Student: One arginine on this target stands out, because four residues of the starting nanobody gather around it. The target is an ArsR family transcriptional regulator from a Deltaproteobacteria bacterium, and both chains are numbered sequentially from their first residue.
Target: MHWDYWADLLKAMAHPIRLKILERLLEDDACVKDLWGCLDLPQAVVSQHLAILRNKGIVKCQREGNTVRYYVRDPKVREIIIMLKEEKDASV
Starting nanobody: QVQLVESGGGLVQVGGSLRLSCVVSGSDSSNYSMGWYRQAPGKRREMVADITPGGITLYAGSVKGRFTISRDNAKKTSYLQMNNVKPEDTGVYYCRLILDIIYWGQGTQVTVSS
The arginine is R78, on a helix. What meets it, and what surrounds it?

Tutor: In the starting model, the binder's S33 in CDR1 hydrogen-bonds to R78, D50 in CDR2 forms a salt bridge with it, and I98 in CDR3 packs against it. The binder's R96 is also close, with the same charge. Around this, CDR2 lies along target helices, where L58 covers L26, I82 and K85, while CDR3 runs beside strand residues K60, Q62 and Y71. Every structure here is a computed model, and so is every effect on binding; none of it has been tested at the bench.

Student: Start with CDR3. The replacement is L99→S, and the binder's L99 only grazes the target's R73. What happens?

Tutor: It is predicted to be harmless: the design ranks level with the template, which stays as it was. S99 lightly touches Y71 and R73. Nearby, the binder's D100 gains a salt bridge with R73, while I98 loses its packing there. L99 had little contact to lose, which probably explains the small effect.

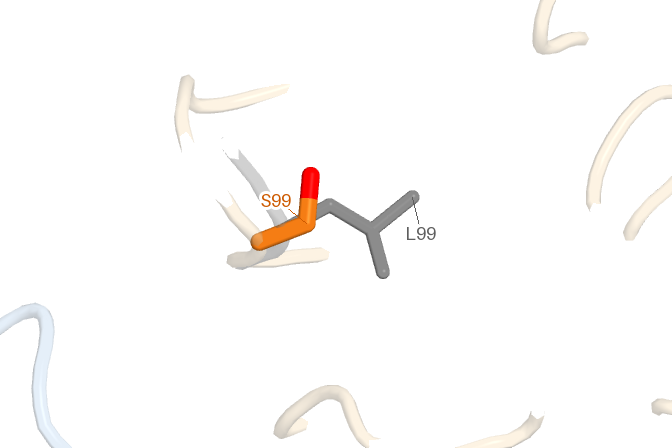
L99→S in close-up, with the old side chain in gray and the new one in orange; target residues would be blue, but none is close enough to be drawn. Here and below, any dashes link polar atoms that lie close in one sampled model; the discussion ignores those that don't recur across predictions.

Student: Next, three replacements together: N31→R in CDR1, with P53→Y and L58→R in CDR2. N31 grazes the target's P75, P53 packs on P75, and L58 covers L26, I82 and K85.

Tutor: The predicted effect is strongly negative, and the template is kept. The model finds no reliable placement for this binder, so there are no new contacts to read. One likely contributor is L58→R, which puts a positive charge where a greasy side chain met L26 and I82, right beside the positive K85. The three changes were not separated, so the blame can't be assigned.

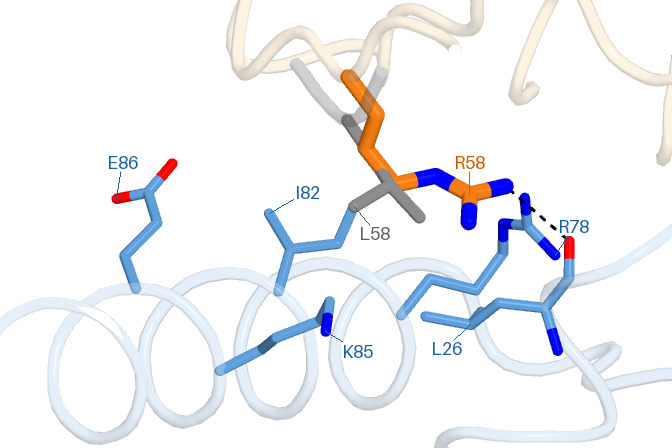
L58→R in close-up, with the target's L26, R78, I82, K85 and E86.

Student: Now S33→T alone, in CDR1. S33 hydrogen-bonds to R78. Does the extra methyl group matter?

Tutor: This one outperforms the template in silico, by a plain margin, and becomes the new template. T33 now packs on R78, and the hydrogen bond is no longer listed. Threonine is slightly larger than serine, so the likely gain is fuller contact with the arginine's long side chain.

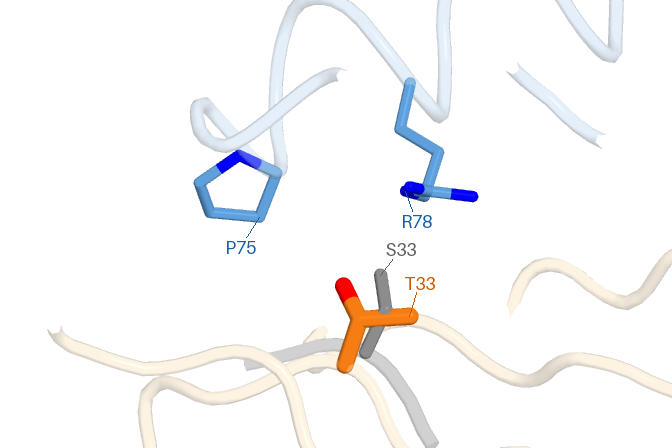
S33→T in close-up, beside the target's P75 and R78.

Student: On that template, take G54→Y in CDR2 with L99→Q and I101→P in CDR3. The backbone of G54 hydrogen-bonds to E79, the backbone of L99 now does the same to R73, and I101 lightly touches Q62 and Y71.

Tutor: Affinity is expected to fall sharply, so the template doesn't change. Y54 packs on E79 but loses the backbone hydrogen bond, Q99 has no lasting contact, and P101 touches what I101 did. D100 even gains salt bridges with K60 and R73, so added charge pairing doesn't rescue the design. A bulky tyrosine in place of glycine may disturb the close fit at E79, but the trio leaves that unproven.

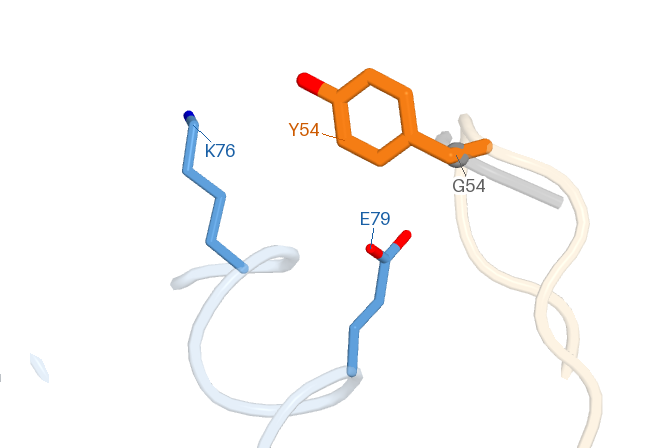
G54→Y in close-up, with the target's K76 and E79.

Student: What if side chains near R78 are trimmed? The replacements are T33→G, D50→G and T52→P. T33 packs on R78, D50 pairs with it, and T52 packs on R78 and E79 while hydrogen-bonding to E79.

Tutor: This design falls far behind in the predictions, and the template stands. The binder can't be placed with confidence. Together the changes remove the side chains that packed on R78, paired with it and bonded to E79, which is a plausible cause. How much each one matters remains open.

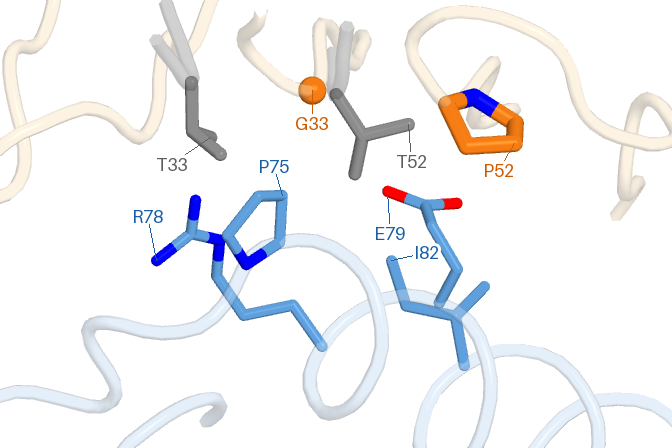
T33→G and T52→P in close-up, with the target's P75, R78, E79 and I82.

Student: Back to a single change, L99→G. It removes the side chain altogether, at a position whose backbone bonds to R73.

Tutor: No real change is predicted, so the template is retained. G99 still grazes R73 but loses the hydrogen bond, and the binder's R44 comes near the target's R69, like charge facing like. Leucine's side chain was apparently contributing little here.

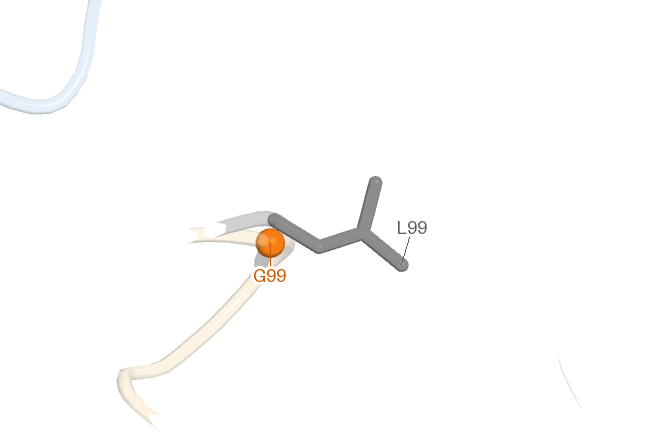
L99→G in close-up, with no target residue close enough to be drawn.

Student: Then I56→F in CDR2, with R96→N and D100→N in CDR3. I56 packs on E79 and I82. R96 now forms a salt bridge with D28 while staying near R78, and the backbone of D100 hydrogen-bonds to K60.

Tutor: Together they are predicted to be very harmful, and the template holds. Again the binder has no dependable position. R96→N gives up the positive charge that faced D28, a reasonable suspect, but the larger ring at 56 and the lost charge at 100 are suspects too.

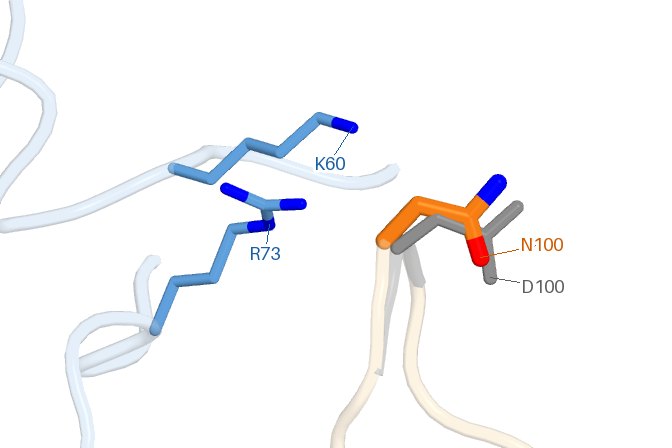
D100→N in close-up, laid onto the earlier design's pose, with the target's K60 and R73.

Student: I102→R comes by itself. I102 packs on Y71, and its backbone hydrogen-bonds to Q62. Could an arginine work there?

Tutor: The model says no: a large loss of affinity is expected, and the template is unchanged. The placement is lost, and since this is a single replacement, the effect belongs to it. A long, charged side chain probably suits this spot against Y71 poorly.

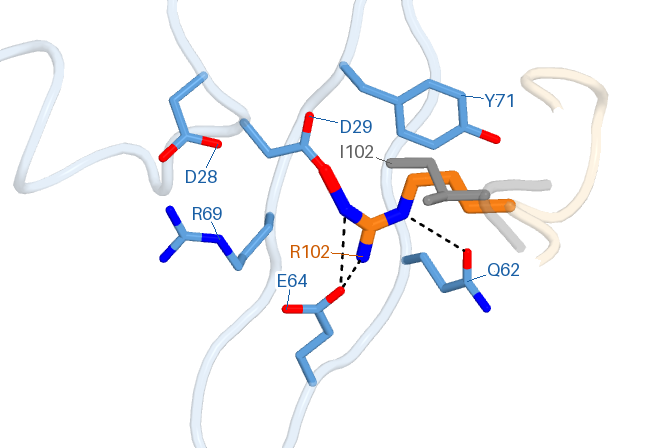
I102→R in close-up, with the target's D28, D29, Q62, E64, R69 and Y71.

Student: Three aromatic residues next: N31→F, T57→W and L99→W. N31 grazes P75, T57 in CDR2 lightly touches I82 and E86, and L99 keeps its backbone bond to R73.

Tutor: The set underperforms in silico, plainly but not drastically, so the template remains. F31 packs on P75, W57 touches the same two residues as before, and W99 keeps the backbone hydrogen bond. These contacts look equal or better, so they don't explain the decline.

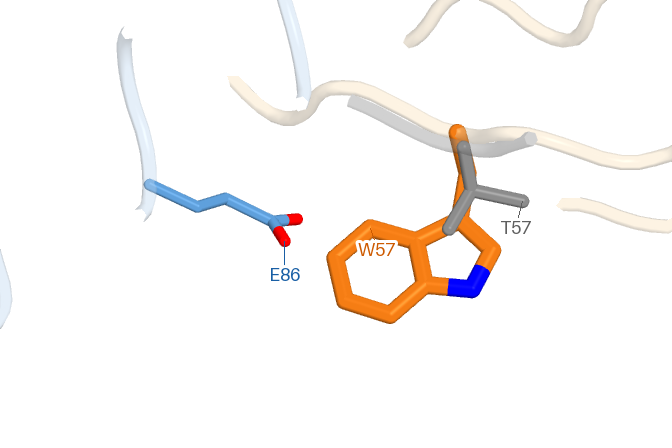
T57→W in close-up, beside the target's E86.

Student: Now D50→K and G55→E in CDR2, with I98→W in CDR3. D50 has its salt bridge with R78, G55 grazes E79, and I98 packs on Y71 and R73.

Tutor: The predicted effect is heavily negative, and the template survives. No trustworthy pose emerges. Two of the changes set like charges against each other, K50 facing R78 and E55 facing E79, so repulsion is a likely factor. The role of W98 can't be separated.

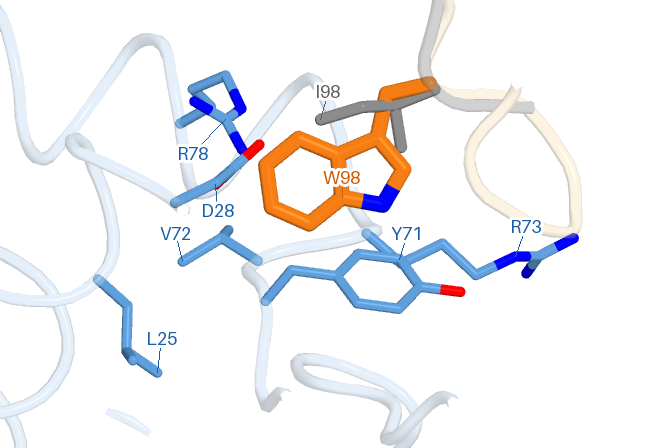
I98→W in close-up, laid onto the earlier design's pose, with the target's L25, D28, Y71, V72, R73 and R78.

Student: And G55→L alone, with no charge involved? G55 only grazes E79.

Tutor: That is predicted to be harmless, about level with the template, which carries on. L55 makes no lasting contact. Elsewhere, the binder's W104 gains a hydrogen bond to E64, and L99 loses its backbone bond to R73. Position 55 seems to sit at the margin of the interface, so an uncharged side chain costs little.

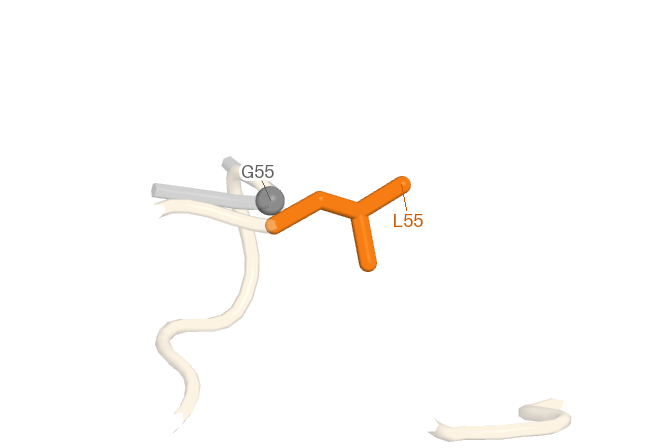
G55→L in close-up, with no target residue close enough to be drawn.

Student: D50→Q is a puzzle. It gives up the negative charge that pairs with R78. Is that a loss?

Tutor: The opposite is predicted: affinity is expected to improve plainly, and this design becomes the template. Q50 hydrogen-bonds to R78 and also to the backbone of L26, while the binder's Y37 gains a hydrogen bond to the backbone of E27. An amide can both donate and accept hydrogen bonds, so serving two partners may outweigh one salt bridge.

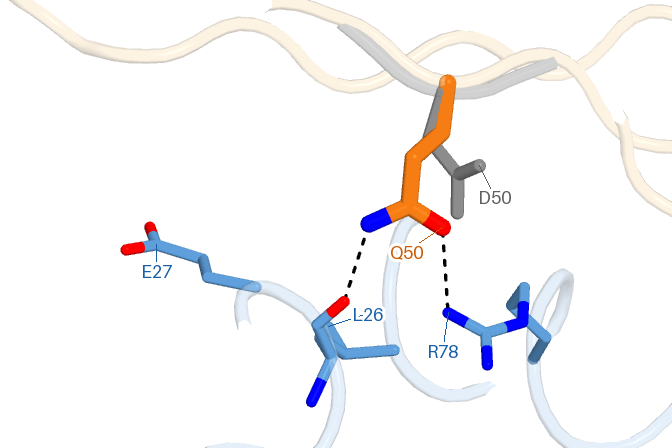
D50→Q in close-up, with the target's L26, E27 and R78.

Student: On the new template, L99→N puts a small polar side chain next to R73, where the backbone of L99 has its bond.

Tutor: It ranks about even, so the template is not replaced. N99 lightly touches Y71 and R73, and D100 gains a salt bridge with R73. The lost backbone bond and the new salt bridge may roughly cancel.

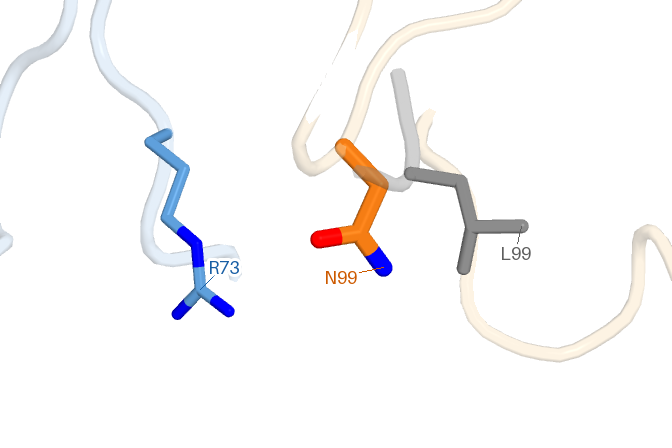
L99→N in close-up, beside the target's R73.

Student: The same L99→N now comes with I101→P and I102→T. I101 lightly touches Q62 and Y71; I102 packs on Y71, with its backbone bonded to Q62.

Tutor: The trio is expected to enhance affinity, again by a plain step, and it becomes the template. N99 hydrogen-bonds to R73, and its backbone bonds to Y71. T102 still packs on Y71 and bonds to it through its backbone, P101 grazes Y71, and D100 gains a salt bridge with K60. Some contacts disappear, including Y37's bond to E27. Since L99→N alone was neutral, the gain probably needs P101, T102 or the combination.

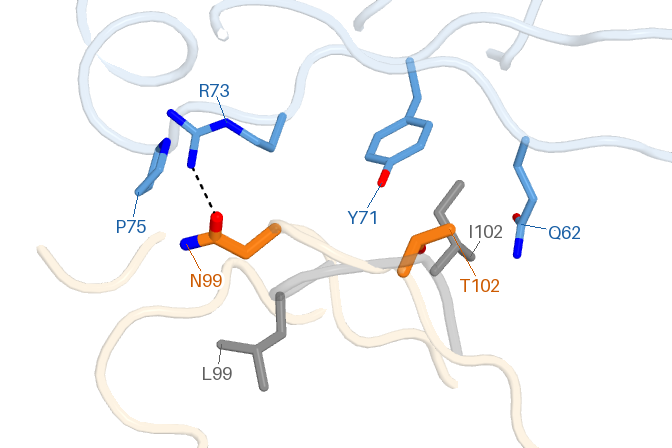
L99→N and I102→T in close-up, with the target's Q62, Y71, R73 and P75.

Student: Next, T33→I, Q50→D and N99→L, two of which restore earlier residues. T33 packs on R78, Q50 bonds to R78 and L26, and N99 bonds to R73 and Y71.

Tutor: A severe loss is predicted, and the template stays in place. The binder no longer settles in a confident position. D50 and L99 were both tolerated in an earlier template, so the new I33, or a clash with the changed CDR3, could be responsible. The contacts can't decide between them.

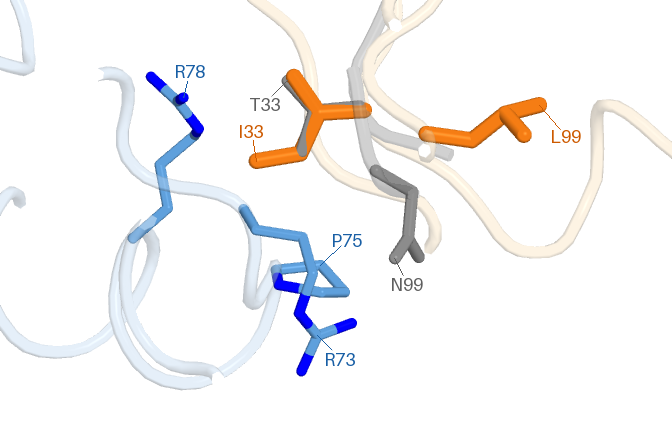
T33→I and N99→L in close-up, laid onto the earlier design's pose, with the target's R73, P75 and R78.

Student: One more at position 99: N99→R, replacing the side chain that hydrogen-bonds to R73.

Tutor: It is predicted to be very harmful, and the template is kept. R99 holds the backbone bond to Y71 but loses the one to R73, though T102 gains a backbone bond to Q62. Placing a positive charge near R73 likely causes repulsion.

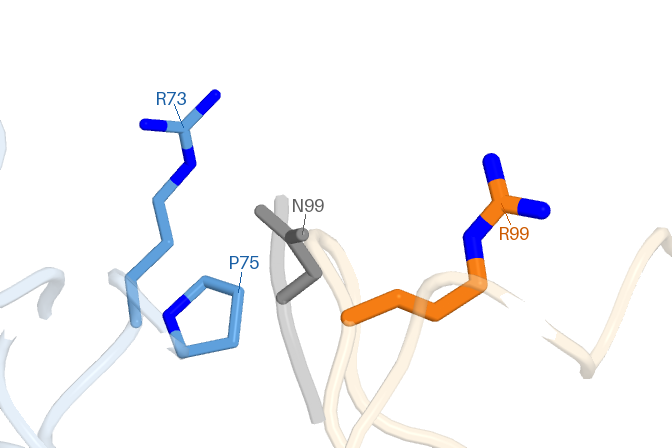
N99→R in close-up, with the target's R73 and P75.

Student: So which design finishes on top?

Tutor: The template from the L99→N, I101→P, I102→T trio, which also carries S33→T and D50→Q. It is predicted to be far better than the start, with a confident modeled interface.
Final nanobody: QVQLVESGGGLVQVGGSLRLSCVVSGSDSSNYTMGWYRQAPGKRREMVAQITPGGITLYAGSVKGRFTISRDNAKKTSYLQMNNVKPEDTGVYYCRLINDPTYWGQGTQVTVSS

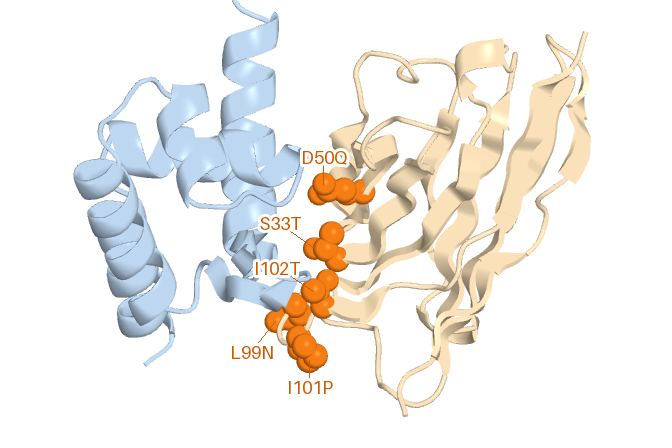
The whole final complex, with the target in pale blue, the binder in pale orange, and the side chains that differ from the start as orange spheres.

Student: What does this target want from a binder?

Tutor: The predictions favor a small side chain at 33 that can pack on R78; threonine does better than serine. At 50 they favor a neutral, hydrogen-bonding glutamine that reaches both R78 and L26. Lysine and glycine there appeared only in failing groups, so they are doubtful rather than excluded.

The rest of CDR2 is best left close to its present form: T52 and the backbone of G54 at E79, P53 on P75, and greasy I56 and L58 over I82. Changes at these positions failed only in company, so that advice is cautious.

In CDR3, position 99 tolerates serine, glycine or asparagine but not arginine, which faces R73. Position 102 should pack on Y71 without a large charge; isoleucine and threonine both serve, the latter tested only within the trio. Proline at 101 appeared in one failing group and one successful one, so its effect depends on its company. Keeping R96 near D28 and D29, and D100 near K60, also looks sensible.

Above all, avoid adding positive charge beside R73 or R78, and don't count contacts alone: the aromatic set kept or gained them and still fell behind.